Nanobody mutations against a DUF3846 domain-containing protein

Target, a DUF3846 domain-containing protein: MGHTPGALLITPEADIVPIDLPANSHERLTVMRSVIRCARVDVVALTSQMDMWLDDEGIYNHPVNKLASLLAVRFGFTHQPYHGPVLLTGGADNDGETVPLTKDKIVALLTSITDLL

Starting nanobody (numbered sequentially, not by an antibody scheme): EVQLLESGGGEVQPGGSLRLSCAASGFTFSDHGVSWYRQAPGKQREWVSVIKYDGSTQYAESVKGRFTISRDNAKNTLYLQMSSLRAEDTAVYYCAKFQYFRYGPSEFYWGQGTLVTVKP

Structure prediction before any mutation:
């Protein structure tokens, strides 16, 4: 059993789904593209320790994700709405690899999301 | 720095045609979707069309069958061929690129716009 990153998927339908990401970076990217439903991902660093992954052409491919957009406002990202499923992960380690969300961060995220609903 | 420069606007009779161009620089043009928006006087800016990095296209319903978006990646140029023009197509047309950033707010990059006037 290898280390599996913790992640939280928020869909435009307001589903909130825990995702186990593979430790292997190629397999991880495949899972990310699958759950976000995109060919190419992009990333927004909401904090130094939390990344939001999304479709880099999501503005054309997916409807607005109201919940993700409101959450991003709480982190100061107020310029444009975000589109499509988004995947929340920890930040990057020194090698650029995705760090899992900690239990404390997942609880804090769920609390923030509940306040937005 | 991302720069977008539109050209090709002008006056045209109803039913006429125009071809708009957008010269792009400051990014790897072929890696990004690029789009046209327009803004008629007194109205909000509205999306017209996009050509994505894989070459696929989408159009607003109001322009389907009349407008054709295309790109020349070797020339870093986006085009909009407009035909069967109507009075309601009168607007300033903008070339646009959307960018997420890892650090900092996402941005739309806009050109200065080119005016298309369809005389009644």
């Amino acid at each position: 059993m290898g280390h599996t990153p913790g992640a939280l998927l928020i869909t435009p339908e307001a589903d909130i789904v825990p995702i186990d990401l593979p430790a292997n970076s190629h397999e991880r990217l495949t899972v990310m593209r699958s759950v976000i439903r995109c060919a190419r991902v992009d990333v927004v660093a909401l904090t130094s320790q939390m990344d939001m992954w999304l479709d880099d052409e999501g503005i054309y491919n997916h409807p607005v994700n109201k919940l993700a957009s409101l959450l991003a406002v709480r982190f100061g990202f107020t310029h444009q709405p975000y589109h499509g499923p988004v995947l929340l992960t920890g930040g990057a380690d020194n090698d650029g690899e995705t760090v899992p969300l900690t239990k404390d961060k997942i609880v804090a995220l769920l609390t923030s999301i509940t306040d937005l609903l | 720095e991302v720069q977008l420069l539109e050209s090709g606007g002008g006056e045209v009779q109803p039913g006429g045609s125009l071809r708009l161009s957008c010269a792009a620089s400051g990014f790897t043009f072929s890696d990004h979707g690029v789009s046209w928006y327009r803004q008629a006087p007194g109205k909000q800016r509205e999306w017209v069309s996009v050509i994505k990095y894989d070459g696929s296209t989408q159009y607003a319903e109001s322009v389907k069958g009349r407008f054709t978006i295309s790109r020349d990646n070797a020339k870093n140029t986006l085009y909009l061929q407009m035909s069967s023009l109507r009075a309601e197509d009168t607007a300033v047309y903008y070339c646009a690129k959307f960018q997420y950033f890892r650090y900092g707010p996402s941005e739309f990059y806009w050109g200065q716009g080119t005016l298309v006037t369809v005389k009644p």

All structures and outcomes here are computed predictions, and none has been checked at the bench.

1. G33->F, in the nanobody's CDR1, is predicted to be very damaging. The glycine backbone hydrogen-bonds to target E57, whereas the mutant cannot be placed reliably on the target. A phenyl ring is probably too big for a spot where the backbone comes so close.

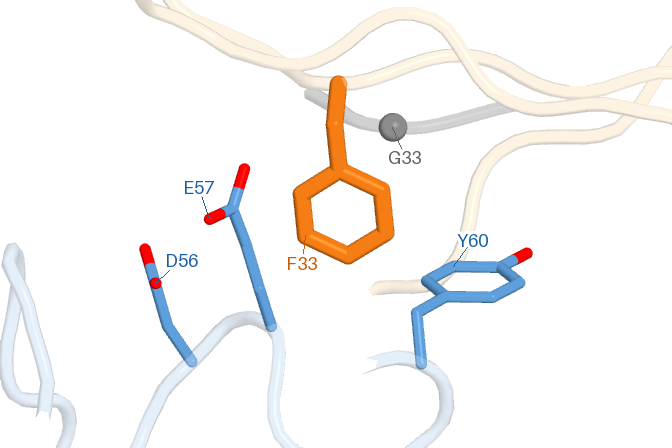
G33->F near target D56, E57 and Y60, with the old side chain in gray, the new one in orange and target residues in blue. These views use one predicted model apiece and draw its polar contacts as dashes; some don't hold up in repeat predictions, and the text doesn't count them.

2. K52->N + P105->L, in CDR2 and CDR3, ranks far worse than the start. K52 lies against target E57 and hydrogen-bonds to target N61, while P105 rests on target H79. No convincing complex is predicted for the pair. Asparagine lacks lysine's reach and charge, and leucine lacks proline's rigidity, so either could be responsible.

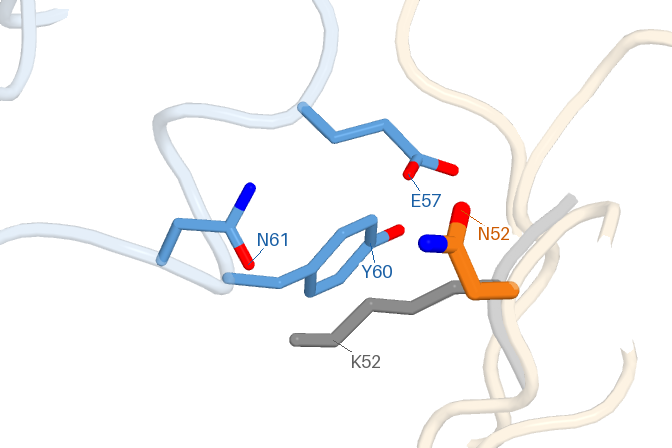
K52->N, overlaid on the earlier design's pose, with target E57, Y60 and N61.

3. Y53->R + S106->P, in CDR2 and CDR3, greatly outperforms the start in silico and becomes the working design. Like the tyrosine, R53 sits against target R40 and E57 and makes a backbone hydrogen bond with E57. It adds salt bridges to target D56 and E57, which plausibly outweigh repulsion from R40. S106 only grazed target H79 and Q80, but proline settles against Q80 and may stiffen the loop. Binder R102 also gains packing with target A45. This round cannot divide the credit between the mutations.

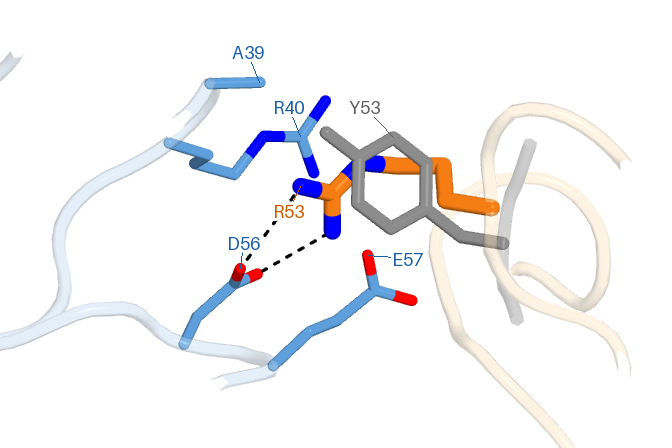
Y53->R beside target A39, R40, D56 and E57.

4. F108->L, in CDR3, ranks worse than the working design. The phenyl ring leans on target I59, while the smaller leucine merely brushes target Q80. Binder S35 also loses its hydrogen bond and packing with target Y60, suggesting that the ring helps seat this whole target loop.

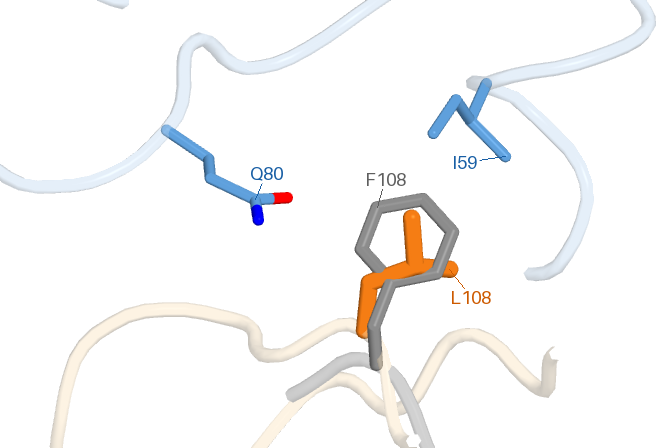
F108->L with target I59 and Q80.

5. With S35->I in CDR1, predicted binding is much weaker. Serine tucks against target Y60 and hydrogen-bonds to it, and the isoleucine variant has no dependable binding mode. The branched side chain removes the hydroxyl and probably crowds the tyrosine.

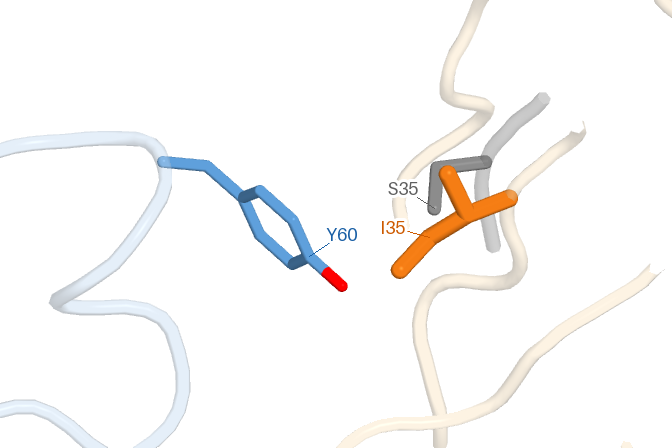
S35->I next to target Y60.

6. F101->Y + R102->K, both in CDR3, is expected to hurt badly. F101 only skims target V43 and V44. R102 does more, lying along target strand residues V43 and A45, pairing backbones with A45 and forming a salt bridge with target D51. The mutant's placement is uncertain. Lysine keeps the charge but not arginine's flat guanidinium group, which may matter, though the new tyrosine hydroxyl could also be at fault.

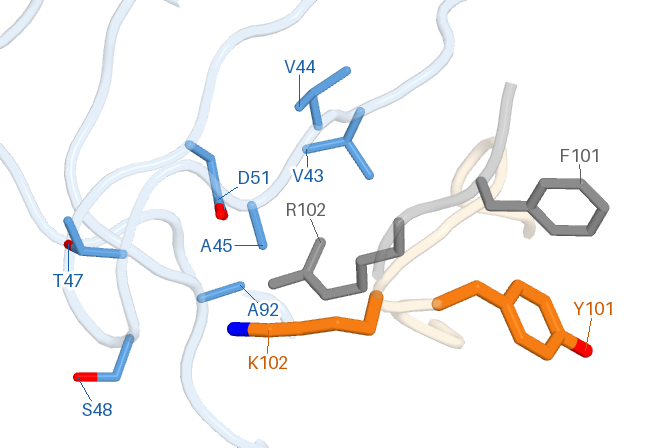
F101->Y + R102->K among target residues including V43, V44, A45 and D51.

7. Y100->H, in CDR3, underperforms severely in silico. The tyrosine fits against target D42, L54 and Y82, and with histidine no trustworthy complex emerges. A smaller, more polar ring may cover this patch less well, at least with the rest of the binder as it stands.

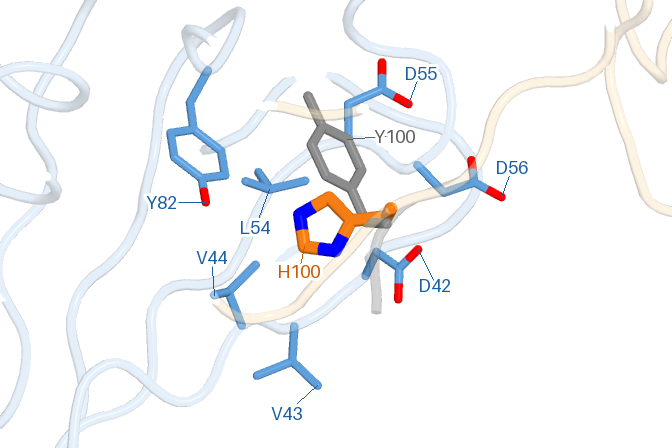
Y100->H, superimposed on the earlier design's pose, near target D42, L54, D56 and Y82.

8. F98->L, also in CDR3, ranks far worse. Phenylalanine makes hydrophobic contact with target I59, and the leucine variant does not dock convincingly. Since both side chains are greasy, ring size or shape seems to matter here.

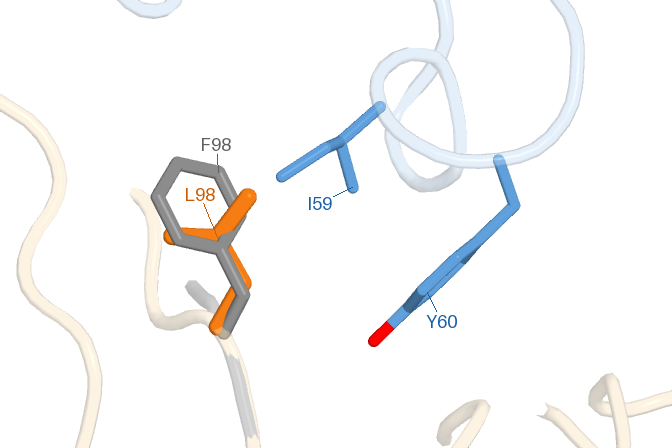
F98->L beside target I59 and Y60.

9. R53->H gives weaker predicted binding. Histidine keeps the packing with target R40 and E57 and the backbone hydrogen bond, and adds a hydrogen bond to E57. However, the salt bridges to target D56 and E57 disappear, and binder Y100 loses its contact with target D42. A mostly neutral ring appears to be an incomplete substitute for a positive charge.

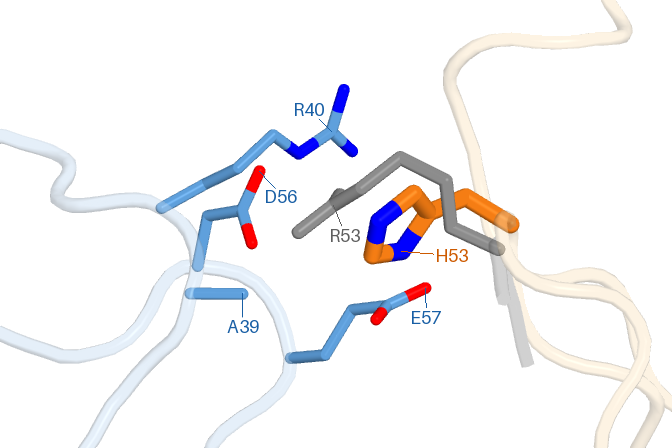
R53->H with target A39, R40, D56 and E57.

10. G33->A is predicted to be advantageous, and it joins R53 and P106 in the working design. Glycine's backbone hydrogen bond to target E57 is no longer seen, but alanine nestles against target E57 and Y60. Read with round 1, this suggests a small gap that a methyl group fills and a phenyl ring overfills.

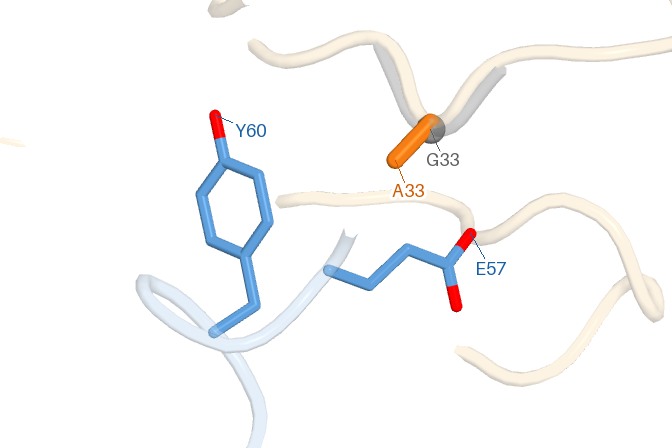
G33->A near target E57 and Y60.

11. D31->I + F98->L ranks far below the new working design. In CDR1, D31 makes a backbone hydrogen bond with target R40, which isoleucine hardly reaches. This time L98 does contact target I59, as F98 did, and binder P106 gains packing with target Y82. Leucine was already costly alone in round 8, so the effect of D31->I remains unclear.

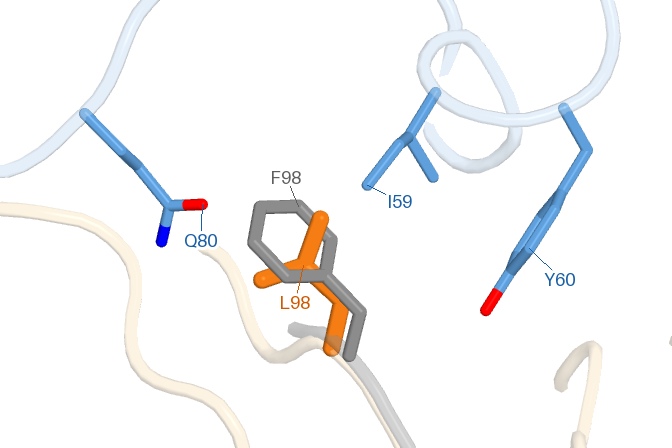
F98->L with target I59, Y60 and Q80.

12. R53->Q is predicted to be highly damaging. Glutamine retains only the backbone hydrogen bond with target E57, giving up the salt bridges to target D56 and E57 and the packing with target R40 and E57. Histidine kept that packing and suffered less, albeit before A33 arrived, so both charge and surface contact probably count.

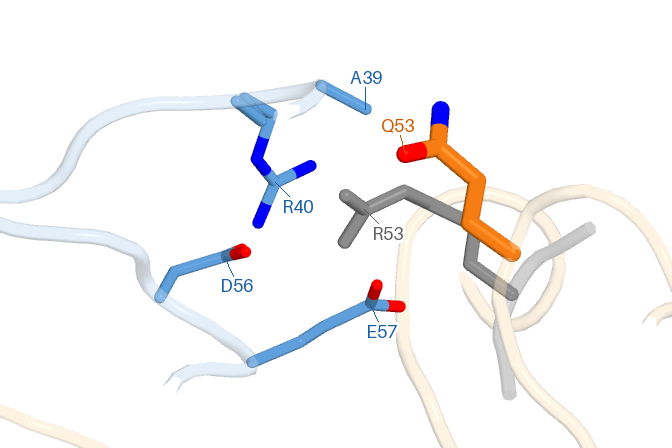
R53->Q alongside target A39, R40, D56 and E57.

13. S35->M underperforms by a wide margin in silico. Methionine cannot reproduce serine's hydroxyl bond to target Y60, and the variant finds no well-defined position on the target. A flexible side chain fares poorly just as a branched one did, which points to a need for small size, a hydroxyl or both.

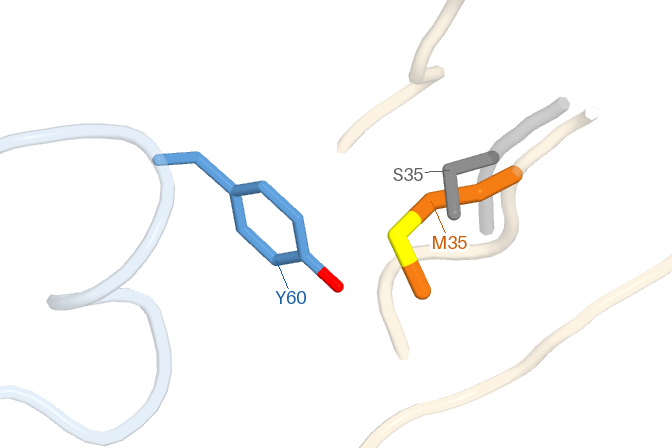
S35->M beside target Y60.

14. F101->T + R102->H is expected to hurt. Threonine stays as marginal to target V43 and V44 as phenylalanine was. H102 preserves the packing with target V43 and A45 and the backbone pairing with A45, but not the salt bridge to target D51. That loss is the likeliest cause, although the mutations are not separated here.

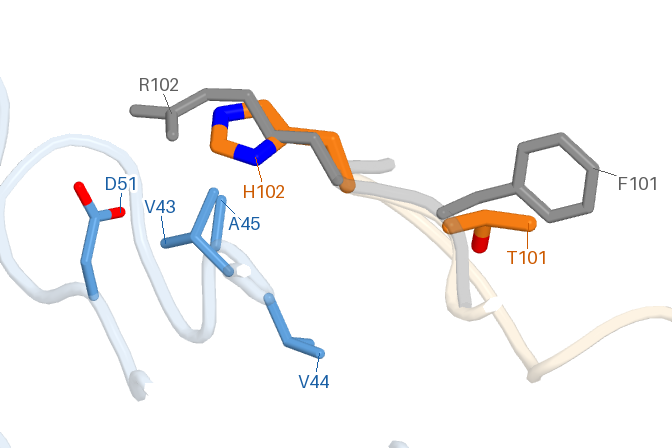
F101->T + R102->H with target V43, V44, A45 and D51.

15. F98->Y + Y100->H is predicted to be tolerated, ranking about level with the working design, which keeps F98 and Y100. Y98 still rests on target I59. H100 holds the contacts with target D42, L54 and Y82, adding a hydrogen bond to D42 and packing with target D56. Binder P106 also reaches Y82. Histidine is therefore workable at position 100, despite round 7. The difference could come from Y98, A33 or both, and the contacts do not settle which.

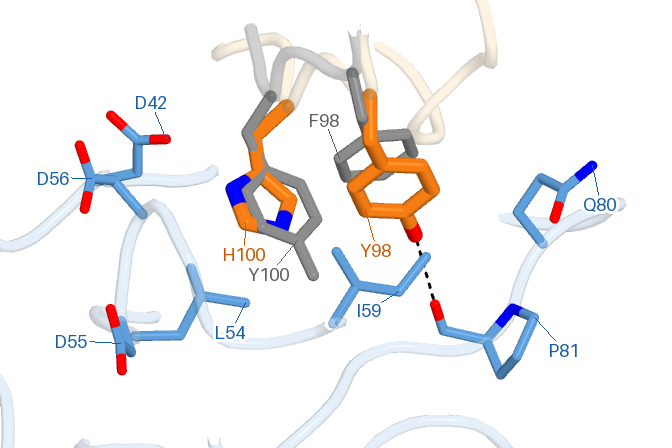
F98->Y + Y100->H among target residues including D42, L54, D56 and I59.

16. For R102->L, predicted binding is weaker. Leucine still lies along target V43 and A45 and keeps the backbone hydrogen bond with A45, but it cannot pair with the charge on target D51. This single mutation supports the reading of round 14: other side chains can follow the strand, while arginine's salt bridge seems to add something extra.

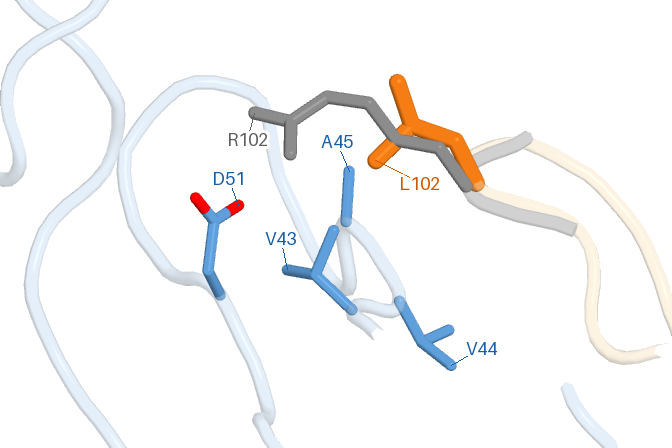
R102->L next to target V43, V44, A45 and D51.

17. R53->N + P106->V ranks far worse. It replaces both the arginine that bridges to target D56 and E57 and the proline that sits against target Q80, and the predicted complex is too uncertain to read. A short, neutral residue at 53 would be expected to hurt, given round 12, but valine's share is unknown.

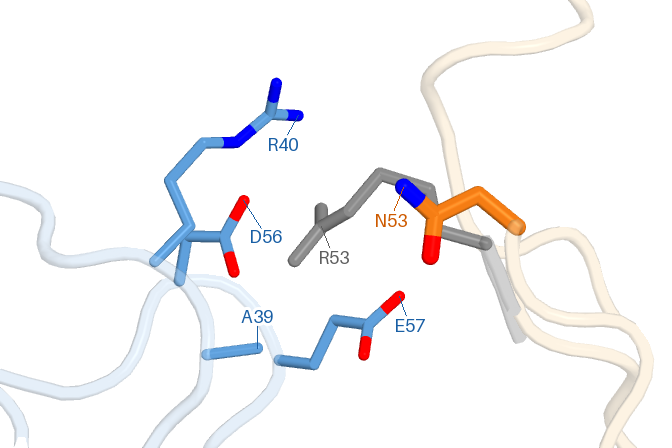
R53->N, placed on the earlier design's pose, with target A39, R40, D56 and E57.

18. F108->I underperforms the working design in silico. The ring now contacts both target I59 and Q80, whereas isoleucine makes only glancing contact with Q80. As with leucine in round 4, a smaller aliphatic side chain apparently cannot span the distance to I59.

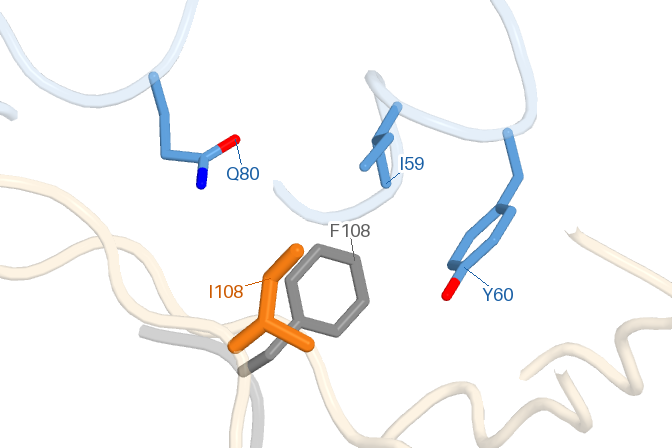
F108->I near target I59, Y60 and Q80.

The best design of the series is the one from round 10, carrying G33->A + Y53->R + S106->P. It ranks far better than the start, and its interface is predicted with moderate confidence.

Its sequence: EVQLLESGGGEVQPGGSLRLSCAASGFTFSDHAVSWYRQAPGKQREWVSVIKRDGSTQYAESVKGRFTISRDNAKNTLYLQMSSLRAEDTAVYYCAKFQYFRYGPPEFYWGQGTLVTVKP

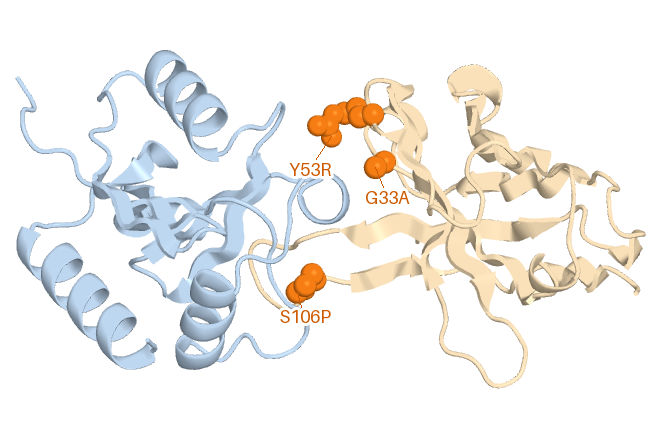
The whole final complex, with the target in pale blue, the binder in pale orange and the side chains that differ from the start as orange spheres.

Against this target, the predictions favor a binder that fits closely around the target loop from D56 to N61. At binder position 53 they prefer arginine, which both packs against the loop and pairs with its acidic D56 and E57. Histidine is worse there and glutamine much worse. Facing target Y60, the binder does best with small residues: alanine at 33 and serine at 35. Avoid bulk at either position.

In CDR3, the predictions favor aromatic rings at 98 and 108, against target I59, over the aliphatic replacements tried. Tyrosine is the safer choice at 100, where histidine is tolerated only in the variant that also has Y98 and A33. Arginine is preferred at 102, where it follows the target strand and reaches target D51, so avoid giving up that salt bridge. Binder D31, K52, P105 and P106 all contact the target and are sensible to keep, but each was changed only alongside another mutation, so their individual contributions remain open.